# Designing a minibinder against a DUF3630 protein

The target is a DUF3630 domain-containing protein from Gammaproteobacteria.

Target sequence: MAEKALFHQVHMKNGHKSWWDVVPAQSAKHAAACFQNNDIAVINVDCLGWCLVELAWDGNNVVFRANTDVCDCYFEPGVLGYDFLMNYFQVAVGEIMESVRESYDY

Starting binder, 88 residues: VSSPNEMTLFELLDAMPEEERRRIIRMLLESIESGDGEAFLAVLSELAEALMRIMGADPKKSYVLIQVRPSKRGKPLPFELVLTPKPQ

A model of the two together, with the target as the first chain:
Amino acid sequence: MAEKALFHQVHMKNGHKSWWDVVPAQSAKHAAACFQNNDIAVINVDCLGWCLVELAWDGNNVVFRANTDVCDCYFEPGVLGYDFLMNYFQVAVGEIMESVRESYDY
Amino acid sequence: VSSPNEMTLFELLDAMPEEERRRIIRMLLESIESGDGEAFLAVLSELAEALMRIMGADPKKSYVLIQVRPSKRGKPLPFELVLTPKPQ
């Protein structure tokens, strides 16, 4: 699971148009909560399953990347879902650091 | 054992000078404890730069792919952090 995150396709509307977007979240309820407010209604949330997530870094830019059944997703700082994926990586590295702590002086 | 064009976090730490290794481990631990995403990215940046230096990749022509993978060794952890230089 540390190498994969759960993705959702969230269908939305306001008074004028309908659209969808893809977001990582721990559940459909959490995915809907990412978008729902006074102006936006969530119509439906489709589960896309567990998808591999990668981080690409070129010295200046960070992008989390994931391929889903409906689209290829890119999450830059400030894009909805970025903080979820950042936390995902931090948790995984934190678990790895328990072994590092035991193996090295610092 | 990693492939010839990638390194695990443990392999990268082992390949570093002791002073750099201690500093990077301290930075990693502090960033994890604080939960500060900017600090976390800063230390991942340090790891990526060290990777490029150790493997001889040109930082102006490369990016670094960072992945959490199932551990090939199986113990003590199910996962390991793997860093791979890629041409831009």
């Amino acid at each position: 699971m540390a190498e994969k995150a759960l993705f959702h396709q969230v269908h939305m509307k306001n008074g004028h148009k309908s659209w969808w977007d893809v977001v990582p979240a721990q559940s459909a309820k959490h995915a809907a909560a990412c978008f729902q407010n006074n102006d936006i209604a969530v119509i439906n949330v489709d589960c896309l399953g567990w998808c591999l997530v990668e981080l690409a870094w070129d010295g200046n830019n960070v992008v989390f990347r994931a391929n889903t059944d409906v689209c290829d997703c890119y999450f830059e700082p400030g894009v909805l879902g970025y903080d979820f994926l950042m936390n995902y990586f931090q948790v995984a590295v934190g678990e790895i650091m328990e072994s590092v702590r035991e193996s090295y002086d610092y | 054992v990693s492939s010839p064009n990638e390194m695990t976090l443990f392999e990268l730490l082992d390949a570093m000078p002791e002073e750099e290794r201690r500093r990077i481990i301290r930075m990693l631990l502090e960033s994890i404890e604080s939960g500060d995403g900017e600090a976390f990215l800063a230390v991942l940046s340090e790891l990526a730069e060290a990777l490029m230096r150790i493997m001889g990749a040109d930082p102006k022509k490369s990016y670094v792919l960072i992945q959490v993978r199932p551990s090939k060794r199986g113990k003590p952890l199910p996962f390991e952090l793997v860093l791979t230089p890629k041409p831009q």

The site combines a helical stretch of the target, from Met86 to Tyr104, with a strand that includes Glu54 to Trp57. The binder rests its helices on this surface and pairs its first strand with the target's.

All structures and binding effects here are computed, and none has been tested experimentally. Each candidate adds binder mutations to the parent, the best design so far.

## 1. Y63V + F79Y

This pair is predicted to strengthen binding and becomes the parent. Val63 keeps the old tyrosine's contacts with target Ala56 and Asp58. Phe79 packs only against target Ala2, whereas Tyr79 reaches Ala92, Glu95 and Ile96 too and hydrogen-bonds to Glu95. A hydroxyl suits an acidic neighbor, though neither mutation is tested alone.

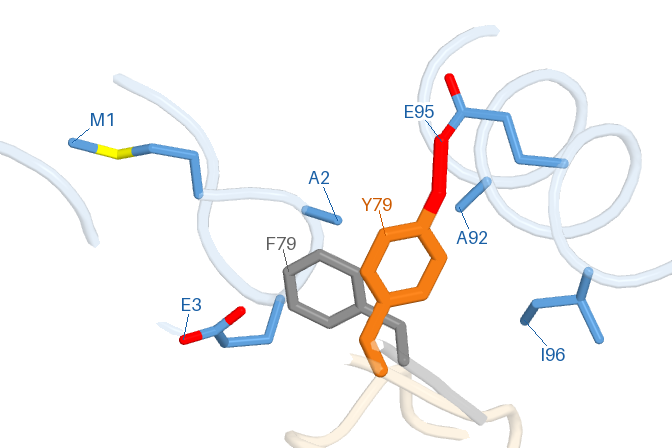
F79Y near target Ala2, Ala92, Glu95 and Ile96, with the old side chain gray, the new one orange and target residues blue. These views use one predicted model apiece and draw its polar contacts as dashes; the text goes by what most predictions agree on, which may be fewer bonds.

## 2. L29M

Predicted binding is essentially unchanged, so the parent stays. Leu29, in the second helix, packs against target Met97 and Arg101. Methionine, similarly hydrophobic but more flexible, retains only Met97, at no apparent cost.

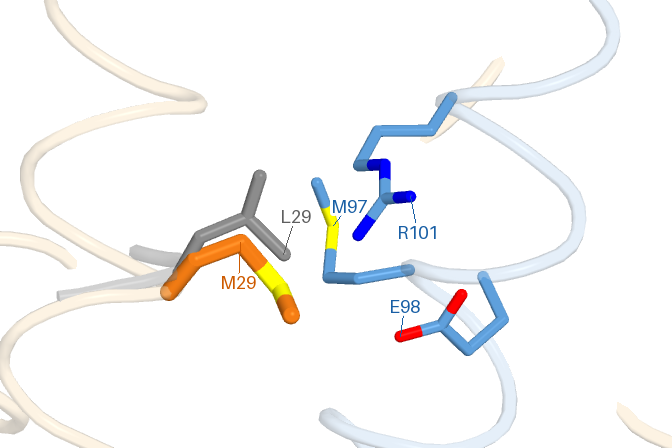
L29M beside target Met97, Glu98 and Arg101.

## 3. F10L + D36S + V64E + L77M

The result is a large predicted loss, with no reliable bound arrangement. In the parent, Phe10 contacts target Ser99 and Val100, Asp36 grazes Gln90, Val64 pairs its backbone with Trp57, and Leu77 lies against Glu95 and Ile96. Glutamate favors strands less than valine does, but the cause cannot be isolated.

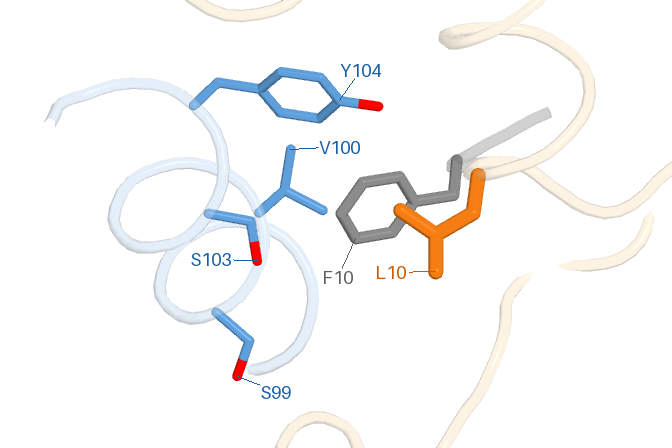
F10L with target Ser99, Val100, Ser103 and Tyr104.

## 4. L41Y + P70A

Together these are predicted to weaken binding sharply. Leu41, in the third helix, touches target Val62 and Met86; the bulkier tyrosine keeps only Val62. Ala70 largely gives up proline's packing against target Glu3. Either poorer fit could contribute.

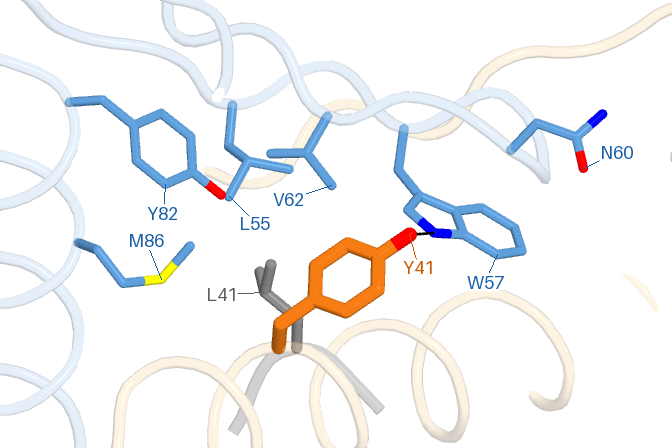
L41Y near target Trp57, Val62 and Met86.

## 5. L28S

A predicted gain makes this candidate the parent. Both leucine and serine contact target Met97 from the second helix, so local contacts do not explain it. Elsewhere, binder Leu9 gains target Val93 and Ile96, and binder Phe10 also reaches Ile96. The smaller side chain may let the first helix settle closer.

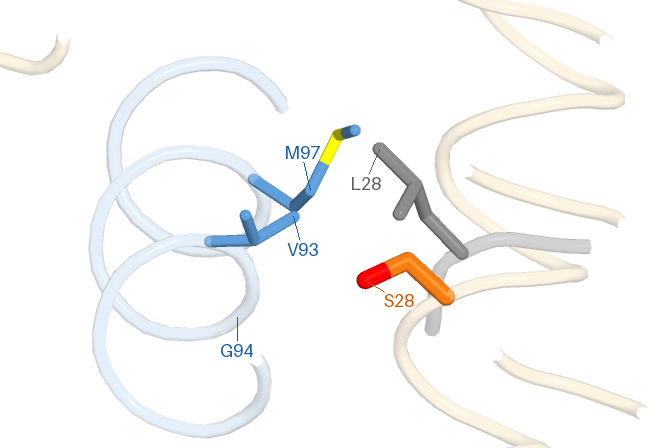
L28S beside target Val93, Gly94 and Met97.

## 6. P4E + F10H + L29M + Q67R

The combination is predicted to strengthen binding, and the new parent carries all four mutations. Position 4 has no stable target contact before or after. His10 keeps target Val100 but loses Ile96 and Ser99. Position 29 moves from target Gly94 and Met97 to Glu98 and Arg101. Arg67 forfeits glutamine's hydrogen bond to target Glu54 and only brushes Val53. These contacts offer no clear explanation, and L29M alone was neutral in an earlier parent.

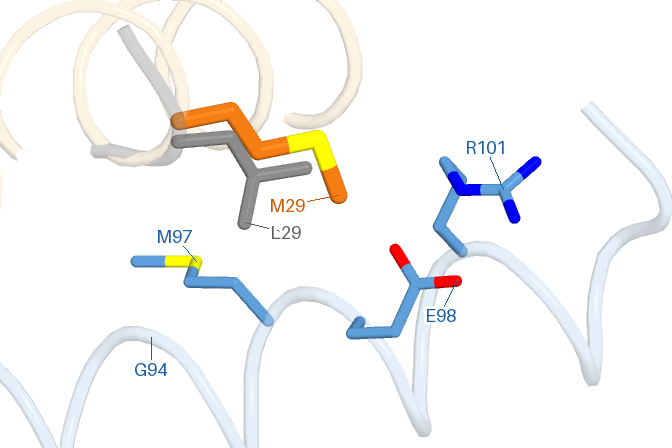
L29M with target Gly94, Met97, Glu98 and Arg101.

## 7. L44Q

This single mutation brings a large predicted loss. Leu44, in the third helix, packs against target Trp57. Glutamine contacts Leu55 instead, the binder shifts, and its Leu9 leaves target Val93 and Ile96. A polar amide probably suits this hydrophobic patch poorly.

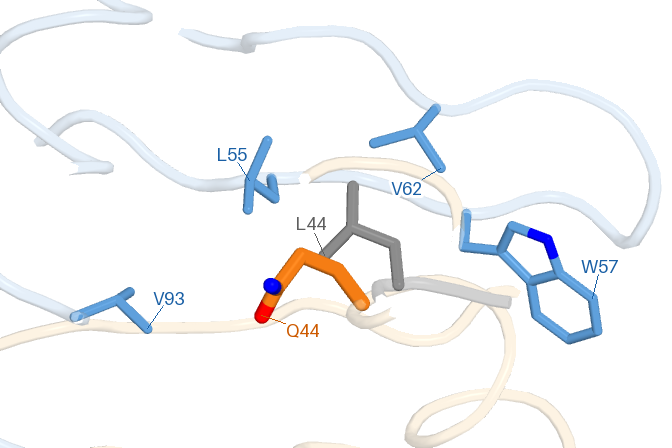
L44Q among target Leu55, Trp57, Val62 and Val93.

## 8. S28L + M29L + K61R + Y79F

Binding is predicted to weaken greatly. Leu28 still touches target Met97, Leu29 trades Glu98 for Met97, and position 61 remains without a stable contact. Phe79 packs against target Val93 and Ile96 but cannot make tyrosine's hydrogen bonds to Glu95 and the Ala92 backbone. The binder also shifts. Undoing S28L's counterpart, L28S, and removing the hydroxyl may both contribute.

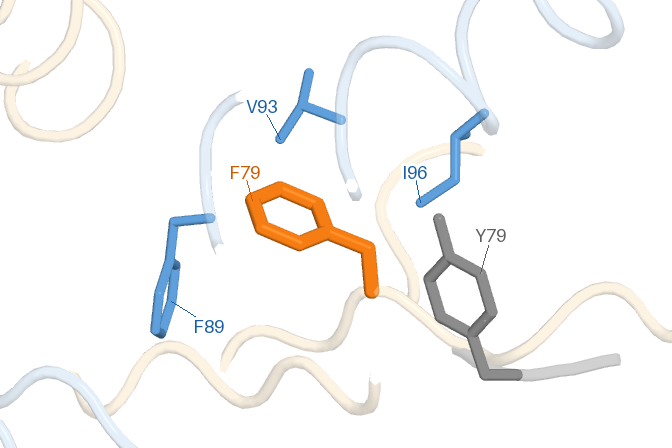
Y79F near target Phe89, Val93 and Ile96, with the old binder superimposed on the new pose.

## 9. L9A

The predicted loss is large. Leu9 extends from the first helix to target Val93 and Ile96, while alanine merely grazes Met97. A methyl group seems too short to cover this hydrophobic surface, and new hydrogen bonds to target Ser103 and Tyr104 do not compensate.

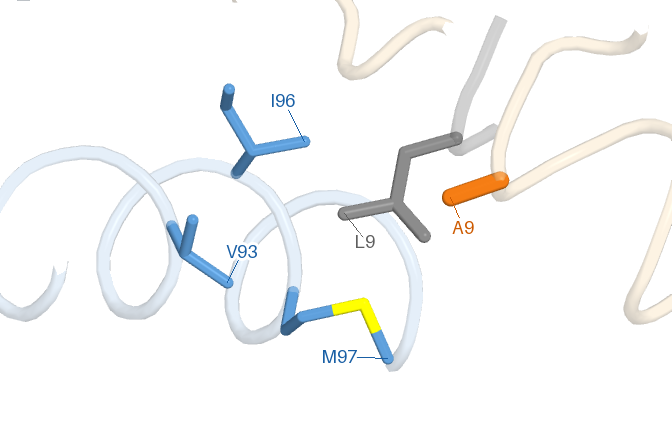
L9A facing target Val93, Ile96 and Met97.

## 10. Y79I

Isoleucine here is predicted to weaken binding. It packs against target Ala92, Val93 and Ile96 but loses Met1 and tyrosine's hydrogen bonds to Ala92 and Glu95. A new salt bridge between binder Arg67 and target Glu54 does not offset this. The isolated change suggests that this second-strand position benefits from tyrosine's reach and hydroxyl.

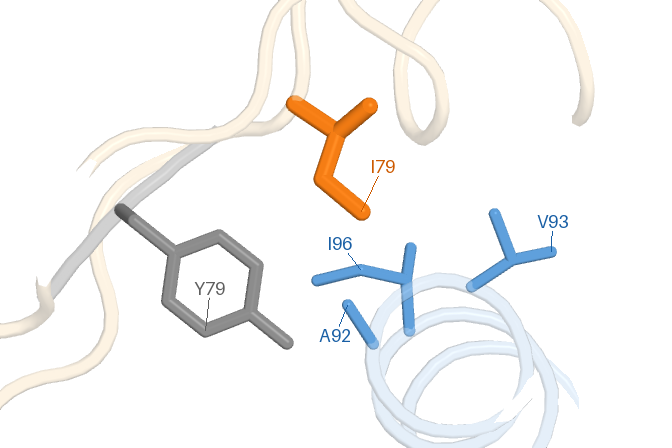
Y79I near target Ala92, Val93 and Ile96, with the old binder superimposed on the new pose.

## 11. L9I + L13Q + S28R + Y79N

This candidate shows a severe predicted loss, and no dependable complex emerges. In the parent, these positions cover target Val93, Ile96, Met97 and Val100. Gln13 and Arg28 would bring polar or charged groups to that nonpolar surface, Ile9 changes shape, and Asn79 lacks tyrosine's reach. Their effects cannot be separated.

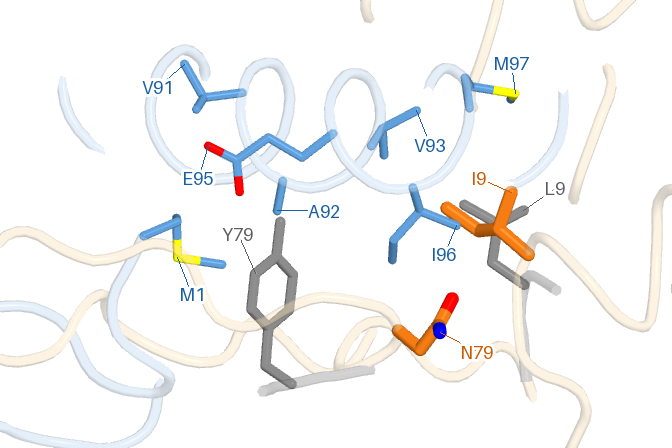
Y79N and L9I near target Ala92, Val93, Glu95 and Ile96, with the variant superimposed on the parent's pose.

## 12. R21L + Y79L

The pair is predicted to weaken binding substantially. Leu21, in the second helix, keeps target Tyr104 and adds Val100, but loses arginine's hydrogen bond to Tyr106. Leu79 contacts target Phe89, Ala92, Val93 and Ile96 without hydrogen bonding. Nonpolar packing appears not to replace the polar interactions, though each mutation's share is unknown.

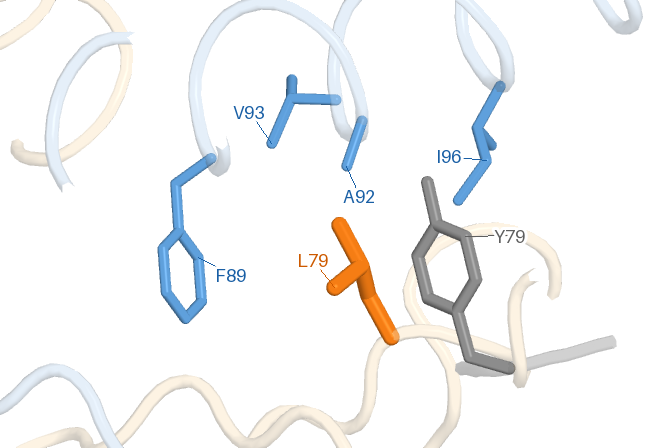
Y79L beside target Phe89, Ala92, Val93 and Ile96, with the old binder superimposed on the new pose.

## 13. I66V + L81A

Shortening these strand residues gives a predicted loss. Val66 preserves the backbone pairing with target Leu55 and the packing against Leu55 and Phe89. Leu81 covers target Phe89, Ala92, Val93 and Ile96, whereas alanine scarcely reaches Ile96. That lost coverage is a plausible cause, but it is not tested separately.

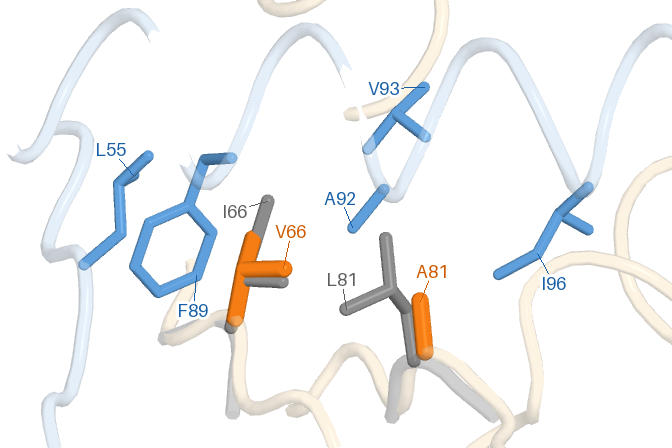
I66V and L81A with target Leu55, Phe89, Ala92, Val93 and Ile96.

## 14. D14G + V68I

Predicted binding hardly changes, and the parent is retained. Gly14 loses aspartate's hydrogen bond to target Tyr104. Ile68 keeps valine's contacts with target Glu3, Tyr88 and Phe89 but drops Met1. The hydrogen bond may be dispensable, unless the two effects cancel.

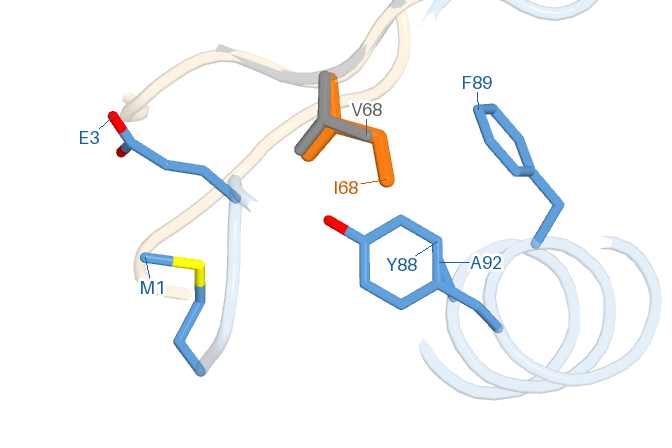
V68I near target Met1, Glu3, Tyr88 and Phe89.

## 15. F40G + R67A

A large predicted loss follows. Phe40, in the third helix, spans target Met86, Phe89, Gln90 and Val93; glycine makes only a glancing contact with Gln90. Position 67 just brushes target Val53 either way. Removing the ring probably leaves a gap, and glycine may loosen the helix, although R67A could also contribute.

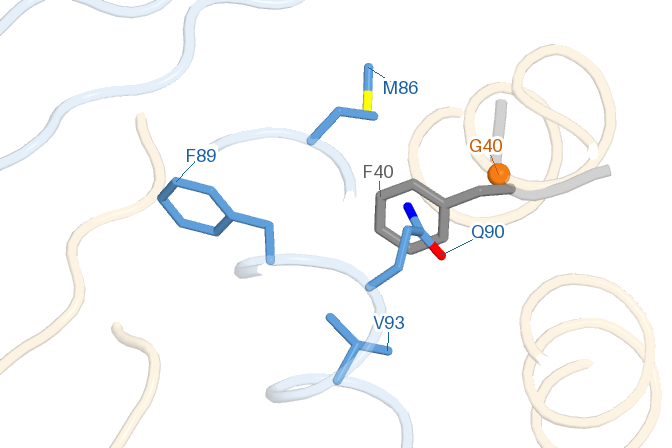
F40G opposite target Met86, Phe89, Gln90 and Val93.

## 16. R21K + S45T + L65A + E80G

These mutations are predicted to weaken binding markedly, and the binder shifts. Lys21 loses arginine's packing against target Tyr104 and its hydrogen bond to Tyr106. Thr45 gains packing and a hydrogen bond with target Trp57. Ala65 keeps target Glu54 but loses Ala56. Gly80 drops a faint contact with target Ile96 and may destabilize its own strand. No single cause can be assigned.

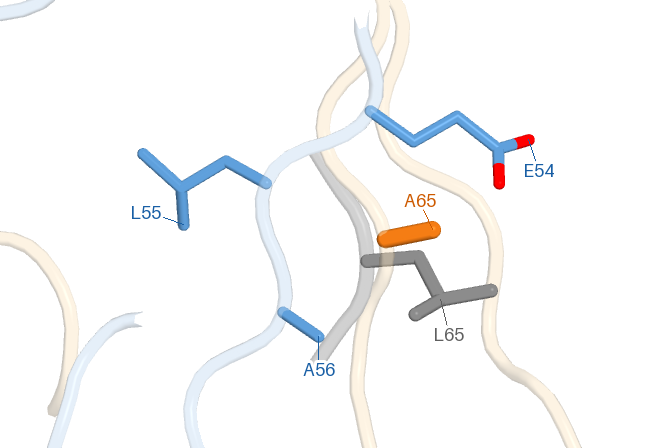
L65A beside target Glu54, Leu55 and Ala56.

## The best design and what the target wants

Candidate 6 is the best overall, carrying P4E + F10H + L28S + L29M + Y63V + Q67R + F79Y. Its interface is modeled confidently, with a large predicted gain over the start.

Final sequence: VSSENEMTLHELLDAMPEEERRRIIRMSMESIESGDGEAFLAVLSELAEALMRIMGADPKKSVVLIRVRPSKRGKPLPYELVLTPKPQ

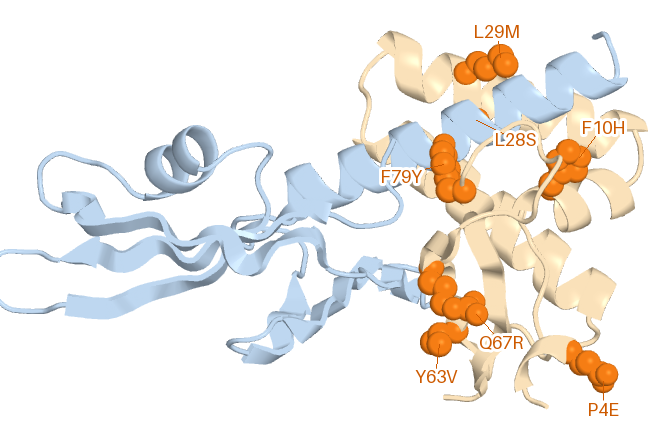
The final complex, with the target pale blue, the binder pale orange and side chains that differ from the start as orange spheres.

The predictions favor substantial hydrophobic side chains over the target's nonpolar surface. The clearest cases are binder Leu9 against target Val93 and Ile96, and binder Leu44 against target Trp57. Combined mutations suggest the same for binder Phe40 and Leu81 around target Phe89 and Val93. Size is not always helpful, since serine outperforms leucine at binder position 28.

Among polar interactions, the predictions favor binder Tyr79, which combines packing with hydrogen bonds to target Glu95 and the Ala92 backbone. They support binder Arg21 near target Tyr104 and Tyr106 less directly. The best design also keeps binder Val64 and Ile66 paired through their backbones with target Trp57 and Leu55.

Binder positions 14, 29 and 68 appear tolerant of the changes tried. The modeled results argue against trimming the hydrophobic anchors, placing a polar residue at position 44, or exchanging Tyr79 for a purely nonpolar side chain.